Substitutions in a minibinder against deoxyribose-phosphate aldolase

The target was deoxyribose-phosphate aldolase from Corynebacterium.

Target sequence: MEEVRSQSAGQHRVLVSPHHVLAAEGAEHVIAVAGYPTGRHHSLVKAAEARLAVQSGAAEVWVAVDALLGDATSLLSELVTLREACPLPVRLGLILPEYPALPVVEYVRAAEQAGYQCLIETGSVVSDDEAPDTQLSIESL

Starting binder sequence: SGHYRFILYFDPEKKRYYLLELKYDEDKGEFVEVRKIKQRPKGNRVEDAKRIIDESTFLTEEEKEELRSKLYLVKENGGFTLEAERN

The predicted pose of the binder on its target:
Amino acid sequence: MEEVRSQSAGQHRVLVSPHHVLAAEGAEHVIAVAGYPTGRHHSLVKAAEARLAVQSGAAEVWVAVDALLGDATSLLSELVTLREACPLPVRLGLILPEYPALPVVEYVRAAEQAGYQCLIETGSVVSDDEAPDTQLSIESL
Amino acid sequence: SGHYRFILYFDPEKKRYYLLELKYDEDKGEFVEVRKIKQRPKGNRVEDAKRIIDESTFLTEEEKEELRSKLYLVKENGGFTLEAERN
């Protein structure tokens, strides 16, 4: 906790684990992760930790999903579950898996349909020519 | 704490906006990219630049006002670059 508090004191925006949100209260904008890094948690577990992070003061949640999920309807259902657990004005971002079973376009479409604000790229370099075609902002993690 | 630069830039070849956060790395003696946000045009260039500035979650209000004060540099043809700093 003291390390998170110390690291947060000099920053406008911080990214923290969901149980560290209160320690990061010195920042103006706190982002909590849910299901990070693996995304291999039940949707209701991710929703619960996201809701608690928001109740502790997170203004934004970045959601990790299981890269092995091969069903676009199940993906959308999960993203809607997180949106419902964290109502507007809470911002949501979808963390794109590096090697997903579904085409990246399905992740982009689901995030748009579920009312997410941004996409987050993980991993090493993804060229700008290979970035997903979307109107959502894309942030590199 | 530290020395930061913020760059809002439009690449006319890729037709994409970039908002960069750079932090001075004392060990390397140079600014290094810490954050990059990219997005496609939604409206005209001035409208998009204003929206990107306003919606940023990592710019302080001081940095947003500095970038807004430079919106006169935005061009509808070609590229443009707007800059701000935090010391």
């Amino acid at each position: 906790m003291e390390e998170v508090r110390s690291q947060s004191a000099g920053q406008h925006r911080v990214l923290v684990s969901p149980h560290h949100v209160l320690a990061a209260e010195g920042a103006e904008h706190v982002i909590a992760v849910a299901g990070y890094p693996t995304g291999r948690h039940h949707s209701l577990v991710k929703a619960a930790e996201a809701r608690l992070a928001v109740q502790s003061g997170a203004a934004e949640v970045w959601v990790a999903v299981d890269a092995l999920l091969g069903d676009a309807t199940s993906l959308l259902s999960e993203l809607v579950t997180l949106r419902e657990a964290c109502p507007l004005p809470v911002r949501l971002g979808l963390i794109l898996p590096e090697y997903p079973a579904l085409p990246v376009v399905e992740y982009v479409r689901a995030a748009e349909q579920a009312g997410y604000q941004c996409l987050i790229e993980t991993g090493s370099v993804v060229s700008d020519d290979e970035a997903p075609d979307t109107q959502l902002s894309i942030e590199s993690l | 704490s530290g020395h930061y630069r913020f760059i809002l830039y439009f690449d006319p070849e890729k037709k994409r906006y970039y908002l960069l956060e750079l932090k001075y790395d004392e060990d390397k003696g140079e600014f290094v990219e810490v954050r990059k946000i990219k997005q496609r045009p939604k409206g005209n260039r001035v409208e998009d630049a204003k929206r990107i500035i306003d919606e940023s979650t990592f710019l302080t209000e001081e940095e947003k006002e500095e970038l807004r004060s430079k919106l006169y540099l935005v061009k509808e043809n070609g590229g443009f670059t707007l800059e701000a700093e935090r010391n």

All structures and binding effects here are model predictions, and experiments might show otherwise.

1. A note on T to I at position 60 together with R to N at position 86: predicted binding went down sharply from that of the starting design. The binder's T60, in a loop, had rested against target H12, which the binder's R86, on strand 4, only grazed. The variant could not be placed on the target with confidence, so its new contacts were unknown. Replacing the small, polar threonine with a larger hydrophobic residue may have disturbed the loop beside target H12, but the effects of the two substitutions could not be separated. The starting design was retained.

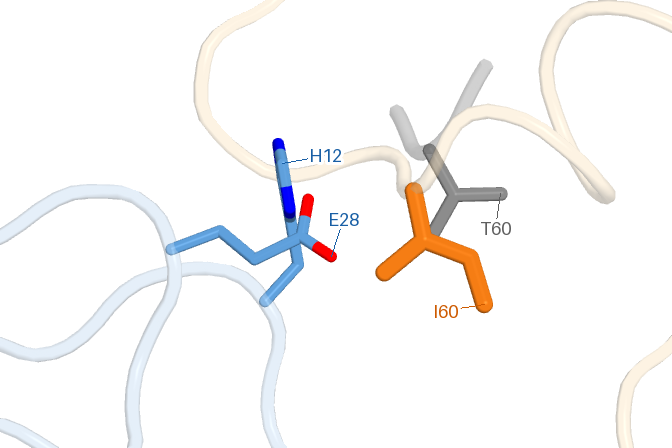
T to I at binder position 60, with the old side chain in gray, the new one in orange, and target H12 and E28 in blue. Here and below, any dashes link polar atoms that lie close in one sampled model; the text counts only contacts that most of the models share.

2. Carrying K to I at position 14, the binder was predicted to be severely impaired in binding relative to the best design so far. The binder's K14, in a loop, had lain against target D128 and formed a salt bridge with it. With isoleucine, no reliable bound arrangement emerged. A branched hydrocarbon offers a carboxylate neither charge nor hydrogen bonding, and it may also have suited the shape of this loop poorly. The substitution was discarded.

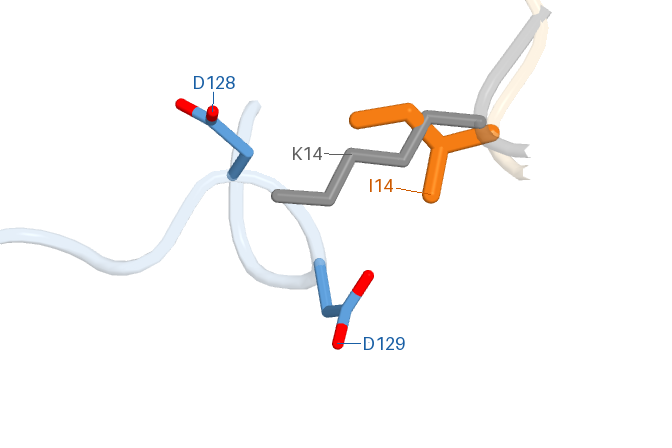
K to I at binder position 14, with the variant laid onto the earlier design's pose beside target D128 and D129.

3. Applied to the best design so far, K to E at position 38 strongly disfavored predicted binding. On strand 3 of the binder, K38 had formed salt bridges with target E121 and D128. It had also leaned on target I138, to which it was hydrogen bonded backbone to backbone. The glutamate variant had no well-defined position on the target. The likely reason was that a negative charge set between acidic target residues turned attraction into repulsion. Lysine was kept.

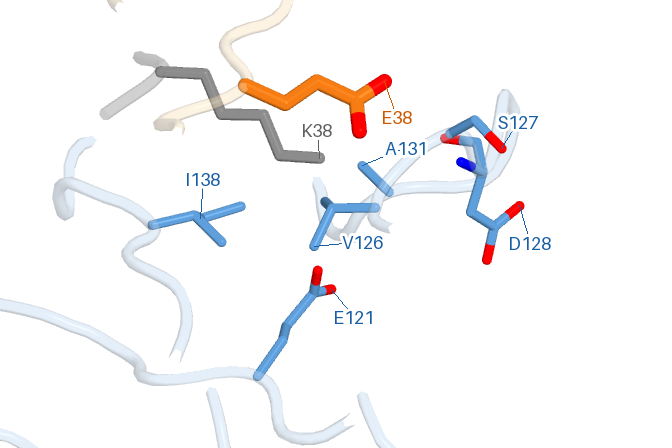
K to E at binder position 38, shown with target E121, V126, S127, D128, A131 and I138.

4. The next variant carried K to N at position 14. Relative to the best design so far, its predicted affinity was neither appreciably raised nor lowered. The lysine's salt bridge and close contact with target D128 were gone, and the shorter asparagine merely brushed target D128 and D129. The salt bridge therefore appeared dispensable. The result with isoleucine in variant 2 more probably reflected that residue's hydrophobicity or branching than the missing charge. With no clear gain, asparagine was not carried forward.

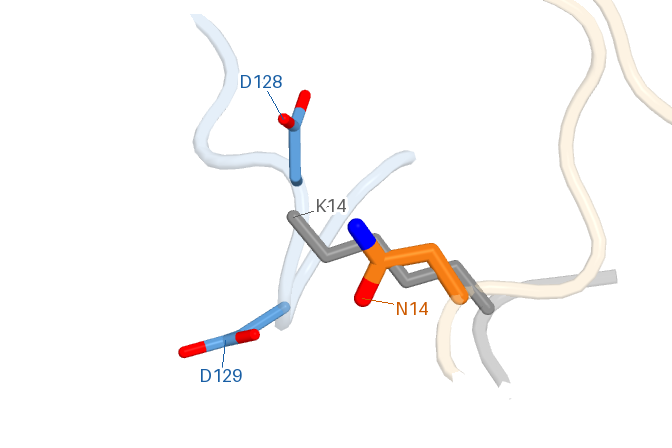
K to N at binder position 14, shown with target D128 and D129.

5. A note on Y to I at position 18 together with F to Q at position 58: computed binding fell steeply. The binder's Y18, on strand 2, had pressed against target D128 and hydrogen bonded to it, while its loop residue F58 had lain against target R13. No dependable complex was obtained for the variant. Isoleucine cannot supply the tyrosine's hydrogen bond, and glutamine offers less nonpolar surface than phenylalanine, so either substitution or both could have been responsible. Neither was adopted.

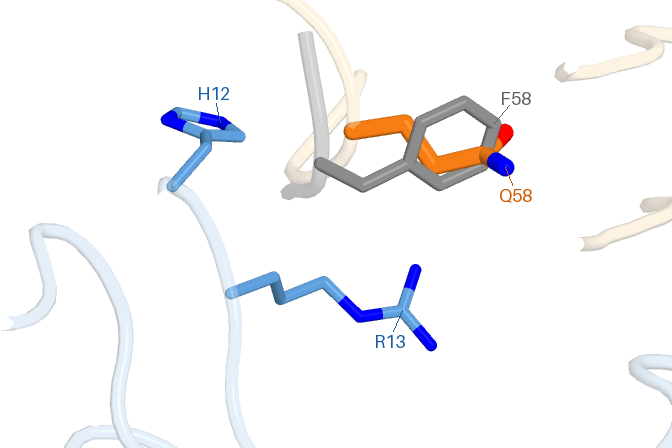
F to Q at binder position 58, shown with target H12 and R13.

6. Carrying F to Y at position 58, the binder was greatly impaired in modelled binding compared with the best design so far. Tyrosine sat against target R13, as phenylalanine had, so the contacts did not explain the loss. The added hydroxyl makes the side chain longer and more polar, and the site may have tolerated one of those properties poorly. The design was left unchanged.

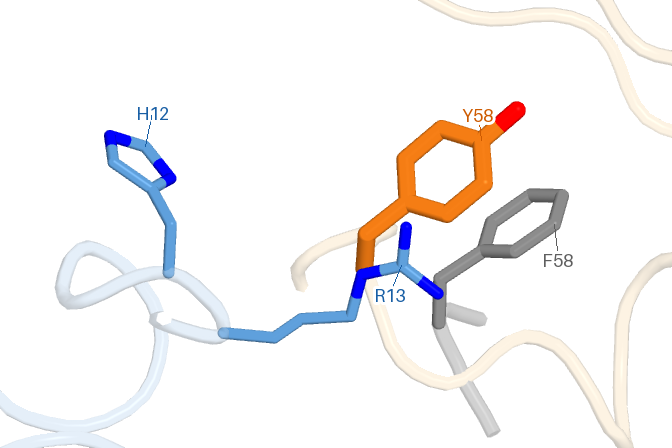
F to Y at binder position 58, shown with target H12 and R13.

7. Applied to the best design so far, K to E at position 36 was predicted to disfavor binding heavily. The binder's K36, on strand 3, had formed a salt bridge with target D128, and its backbone had hydrogen bonded to that of target S140. After the charge reversal, the binder's placement became uncertain. Glutamate could in principle keep the backbone bond, which pointed to the side chain as the cause. As at position 38, an acid was probably repelled by target D128. The variant was set aside.

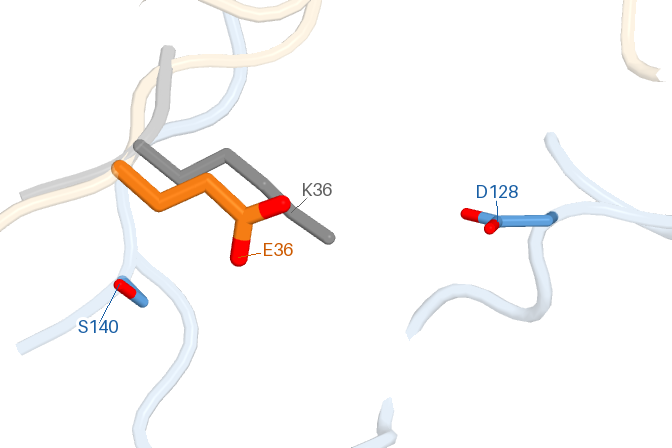
K to E at binder position 36, shown with target D128 and S140.

8. I to R at position 37 was examined next. Relative to the best design so far, expected affinity was greatly lowered. The binder's I37, on strand 3, had packed against target E139, and the arginine variant gave no trustworthy bound structure. Although arginine can pair with glutamate, the nearby opposite charge was evidently not enough. Isoleucine is branched at its beta carbon and favors an extended backbone, so it may have helped hold the strand in shape for pairing with the target. It was retained.

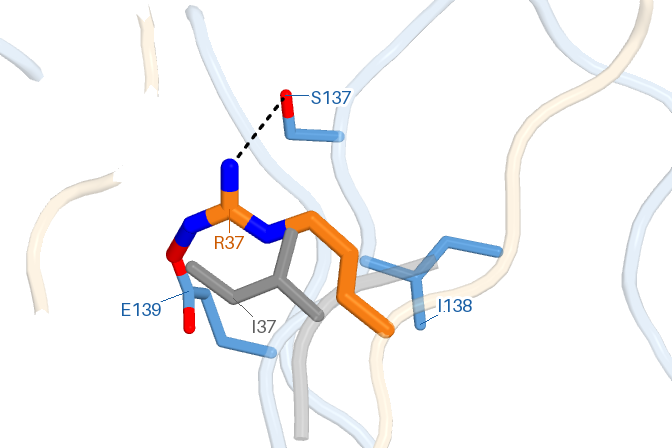
I to R at binder position 37, shown with target S137, I138 and E139.

9. A note on F to I at position 58: predicted binding went up. Isoleucine took over the phenylalanine's contact with target R13. Elsewhere, the binder's R35 stopped packing against target R13 and gained a salt bridge with target E139. A compact aliphatic side chain may have fitted beside the target arginine better than an aromatic ring, in keeping with the poor result for the still larger tyrosine. The shift of binder R35 from a like charge toward an opposite one may also have contributed. This variant became the best design so far.

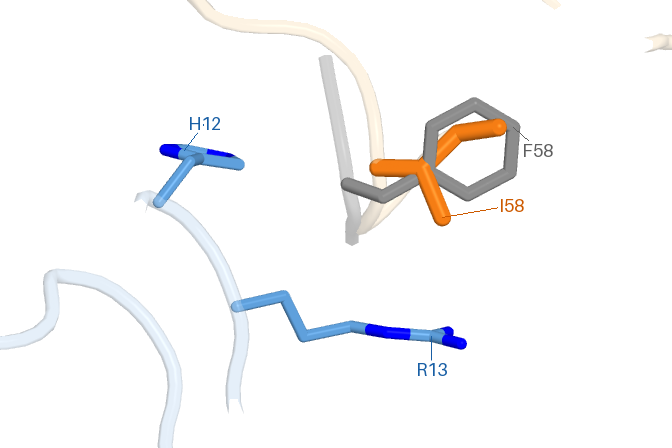
F to I at binder position 58, shown with target H12 and R13.

10. Carrying T to N at position 57, the binder was predicted to bind far more weakly than the best design so far. Its loop residue T57 had hydrogen bonded to target R13, nestled against target H29 and R91, and bonded through its backbone to target H12. No convincing binding mode was found with asparagine. Both side chains are polar, but asparagine lacks the methyl group and holds its polar atoms farther from the backbone, so the site seemed to depend on threonine's particular geometry. The substitution was dropped.

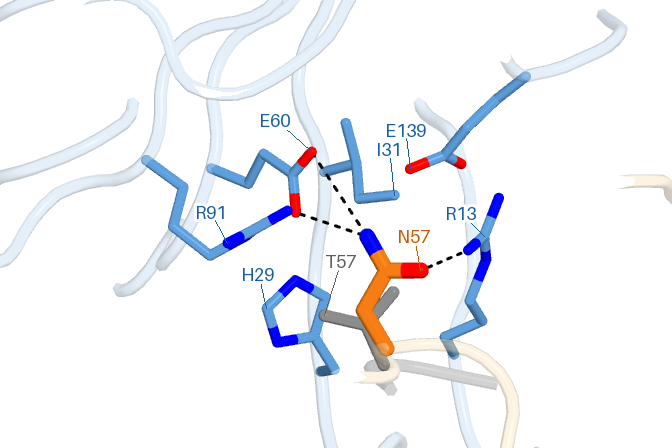
T to N at binder position 57, shown with target R13, H29, I31, E60, R91 and E139.

11. Applied to the best design so far, R to L at position 16 favored computed binding. The binder's R16, on strand 2, had hydrogen bonded to the backbone of target D128 in the starting design, but by this stage it only skimmed target D128 and A131. Leucine settled against both. The gain came even though salt bridges were lost between binder K14 and target D128 and between binder R35 and target E139. Close nonpolar contact with this target loop was apparently worth more than a loosely held arginine and those charge pairs. L16 was carried forward along with I58.

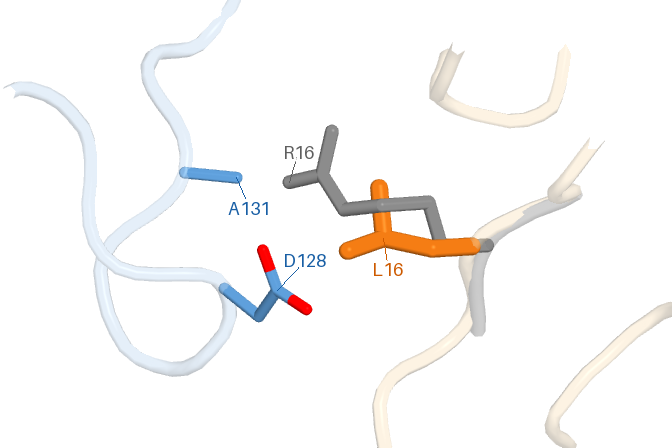
R to L at binder position 16, shown with target D128 and A131.

12. The following variant had R to F at position 35. Relative to the best design so far, its modelled affinity was lowered. The binder's R35, on strand 3, had stood close to the like-charged target R13. Phenylalanine removed that pairing and lay against the target arginine, but the binder's K38 lost a hydrogen bond to the backbone of target V126. The ring may have shifted the strand enough to outweigh any relief from repulsion. Arginine stayed in place.

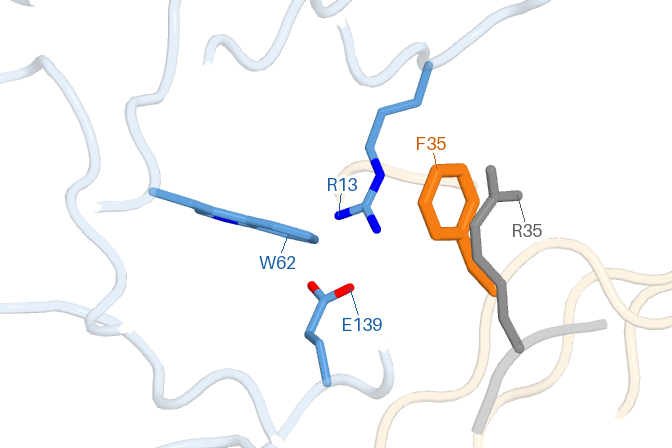
R to F at binder position 35, shown with target R13, W62 and E139.

13. A note on E to K at position 26: predicted binding stayed about where it was. This binder loop position made no persistent contact with the target as either glutamate or lysine, which probably explained why even a reversal of charge mattered so little. The substitution was not carried forward.

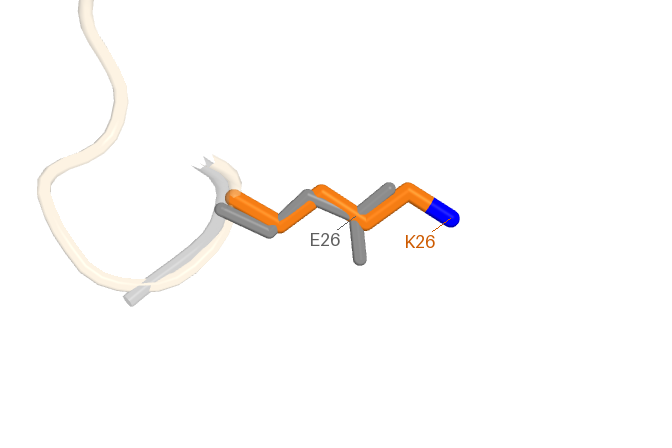
E to K at binder position 26, with no target residue near enough to be drawn.

14. Carrying T to V at position 60, the binder was impaired in expected binding relative to the best design so far. Valine rested against target H12 as threonine had, but the neighboring binder residue L59 lost its backbone hydrogen bond to that histidine. Valine is nearly the same shape as threonine, with a methyl in place of the hydroxyl, so the hydroxyl may have helped position the loop. This agreed with variant 1, although a second substitution was present there. Threonine was kept.

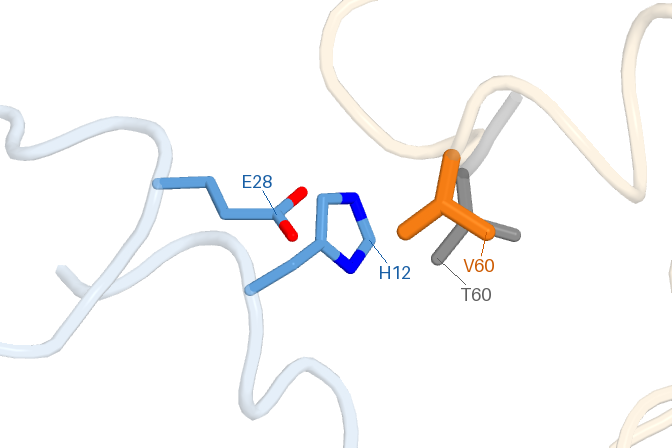
T to V at binder position 60, shown with target H12 and E28.

15. Applied together to the best design so far, K to Y at position 38 and R to L at position 45 favored predicted binding. The binder's K38 had formed salt bridges with target E121 and D128 and a hydrogen bond to the backbone of target V126. Tyrosine instead hydrogen bonded to target E121 and to the backbone of target S127 and D128. It fitted against those residues and target A131, while preserving the packing and backbone pairing with target I138. Elsewhere, binder P41 gained a backbone hydrogen bond to target Q135, and binder K14 exchanged its packing against target D128 for a salt bridge. Position 45, on helix 1 of the binder, had no lasting target contact before or after. The contacts suggested that tyrosine filled the site more fully while still satisfying its polar groups, but neither substitution was tested alone, so the gain belonged to the pair. Both were carried forward.

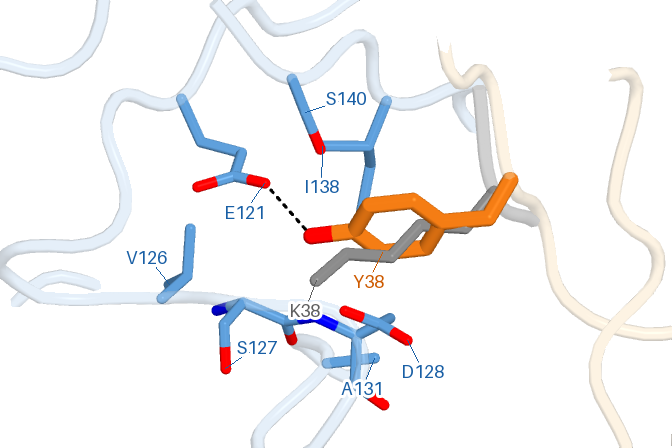
K to Y at binder position 38, shown with target E121, V126, S127, D128, A131, I138 and S140.

16. R to L at position 40 was then considered. Relative to the best design so far, computed affinity was drastically lowered. The binder's R40, in the loop after strand 3, had hydrogen bonded to the backbone of target A131 and P132 and lain along target D133. The leucine variant could not be positioned reliably. Unlike the loosely held arginine replaced at position 16, this one had been making specific polar contacts, and leucine's inability to replace them plausibly caused the loss. Arginine was retained.

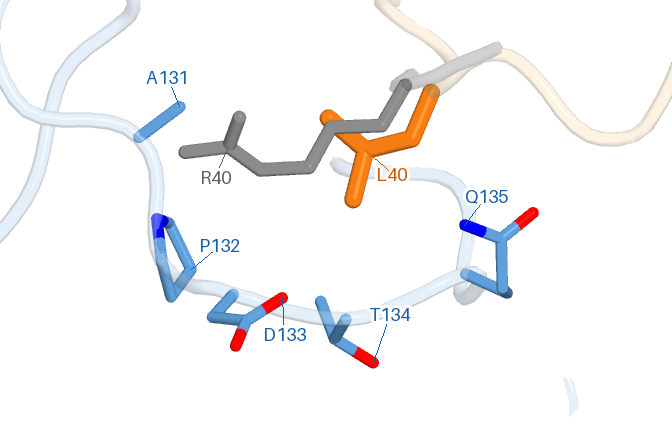
R to L at binder position 40, with the variant laid onto the earlier design's pose beside target A131, P132, D133, T134 and Q135.

The best design overall was variant 15, which combined R to L at position 16, K to Y at position 38, R to L at position 45 and F to I at position 58. It was predicted to bind far better than the starting design, and its interface was modelled with confidence.

Final binder sequence: SGHYRFILYFDPEKKLYYLLELKYDEDKGEFVEVRKIYQRPKGNLVEDAKRIIDESTILTEEEKEELRSKLYLVKENGGFTLEAERN

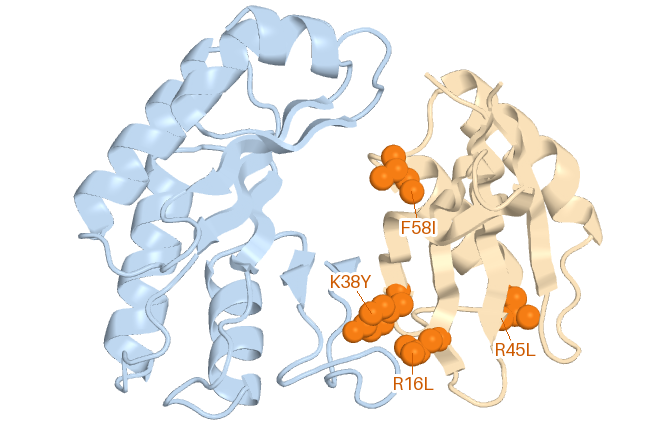
The whole final complex, with the target in pale blue, the binder in pale orange, and side chains that differ from the start as orange spheres.

The predictions favored a binder whose strand 3 paired, through the backbone of positions 36 and 38, with target S140 and I138. Along that strand they favored lysine at 36, isoleucine at 37 and tyrosine at 38, the last tested only alongside leucine at 45. Around target D128, they favored nonpolar leucine at binder position 16 and a polar residue, not necessarily charged, at 14. Binder Y18 also hydrogen bonded there, though it was never changed alone. The target backbone at A131 and P132 appeared to call for a hydrogen bond donor such as arginine at binder position 40. Near target H12 and R13, the preferred binder loop had threonines at 57 and 60 and a compact aliphatic residue at 58. The predictions argued against acids at 36 and 38, arginine at 37, asparagine at 57 and tyrosine at 58, and against the hydrophobic replacements tried at 14, 35, 40 and 60.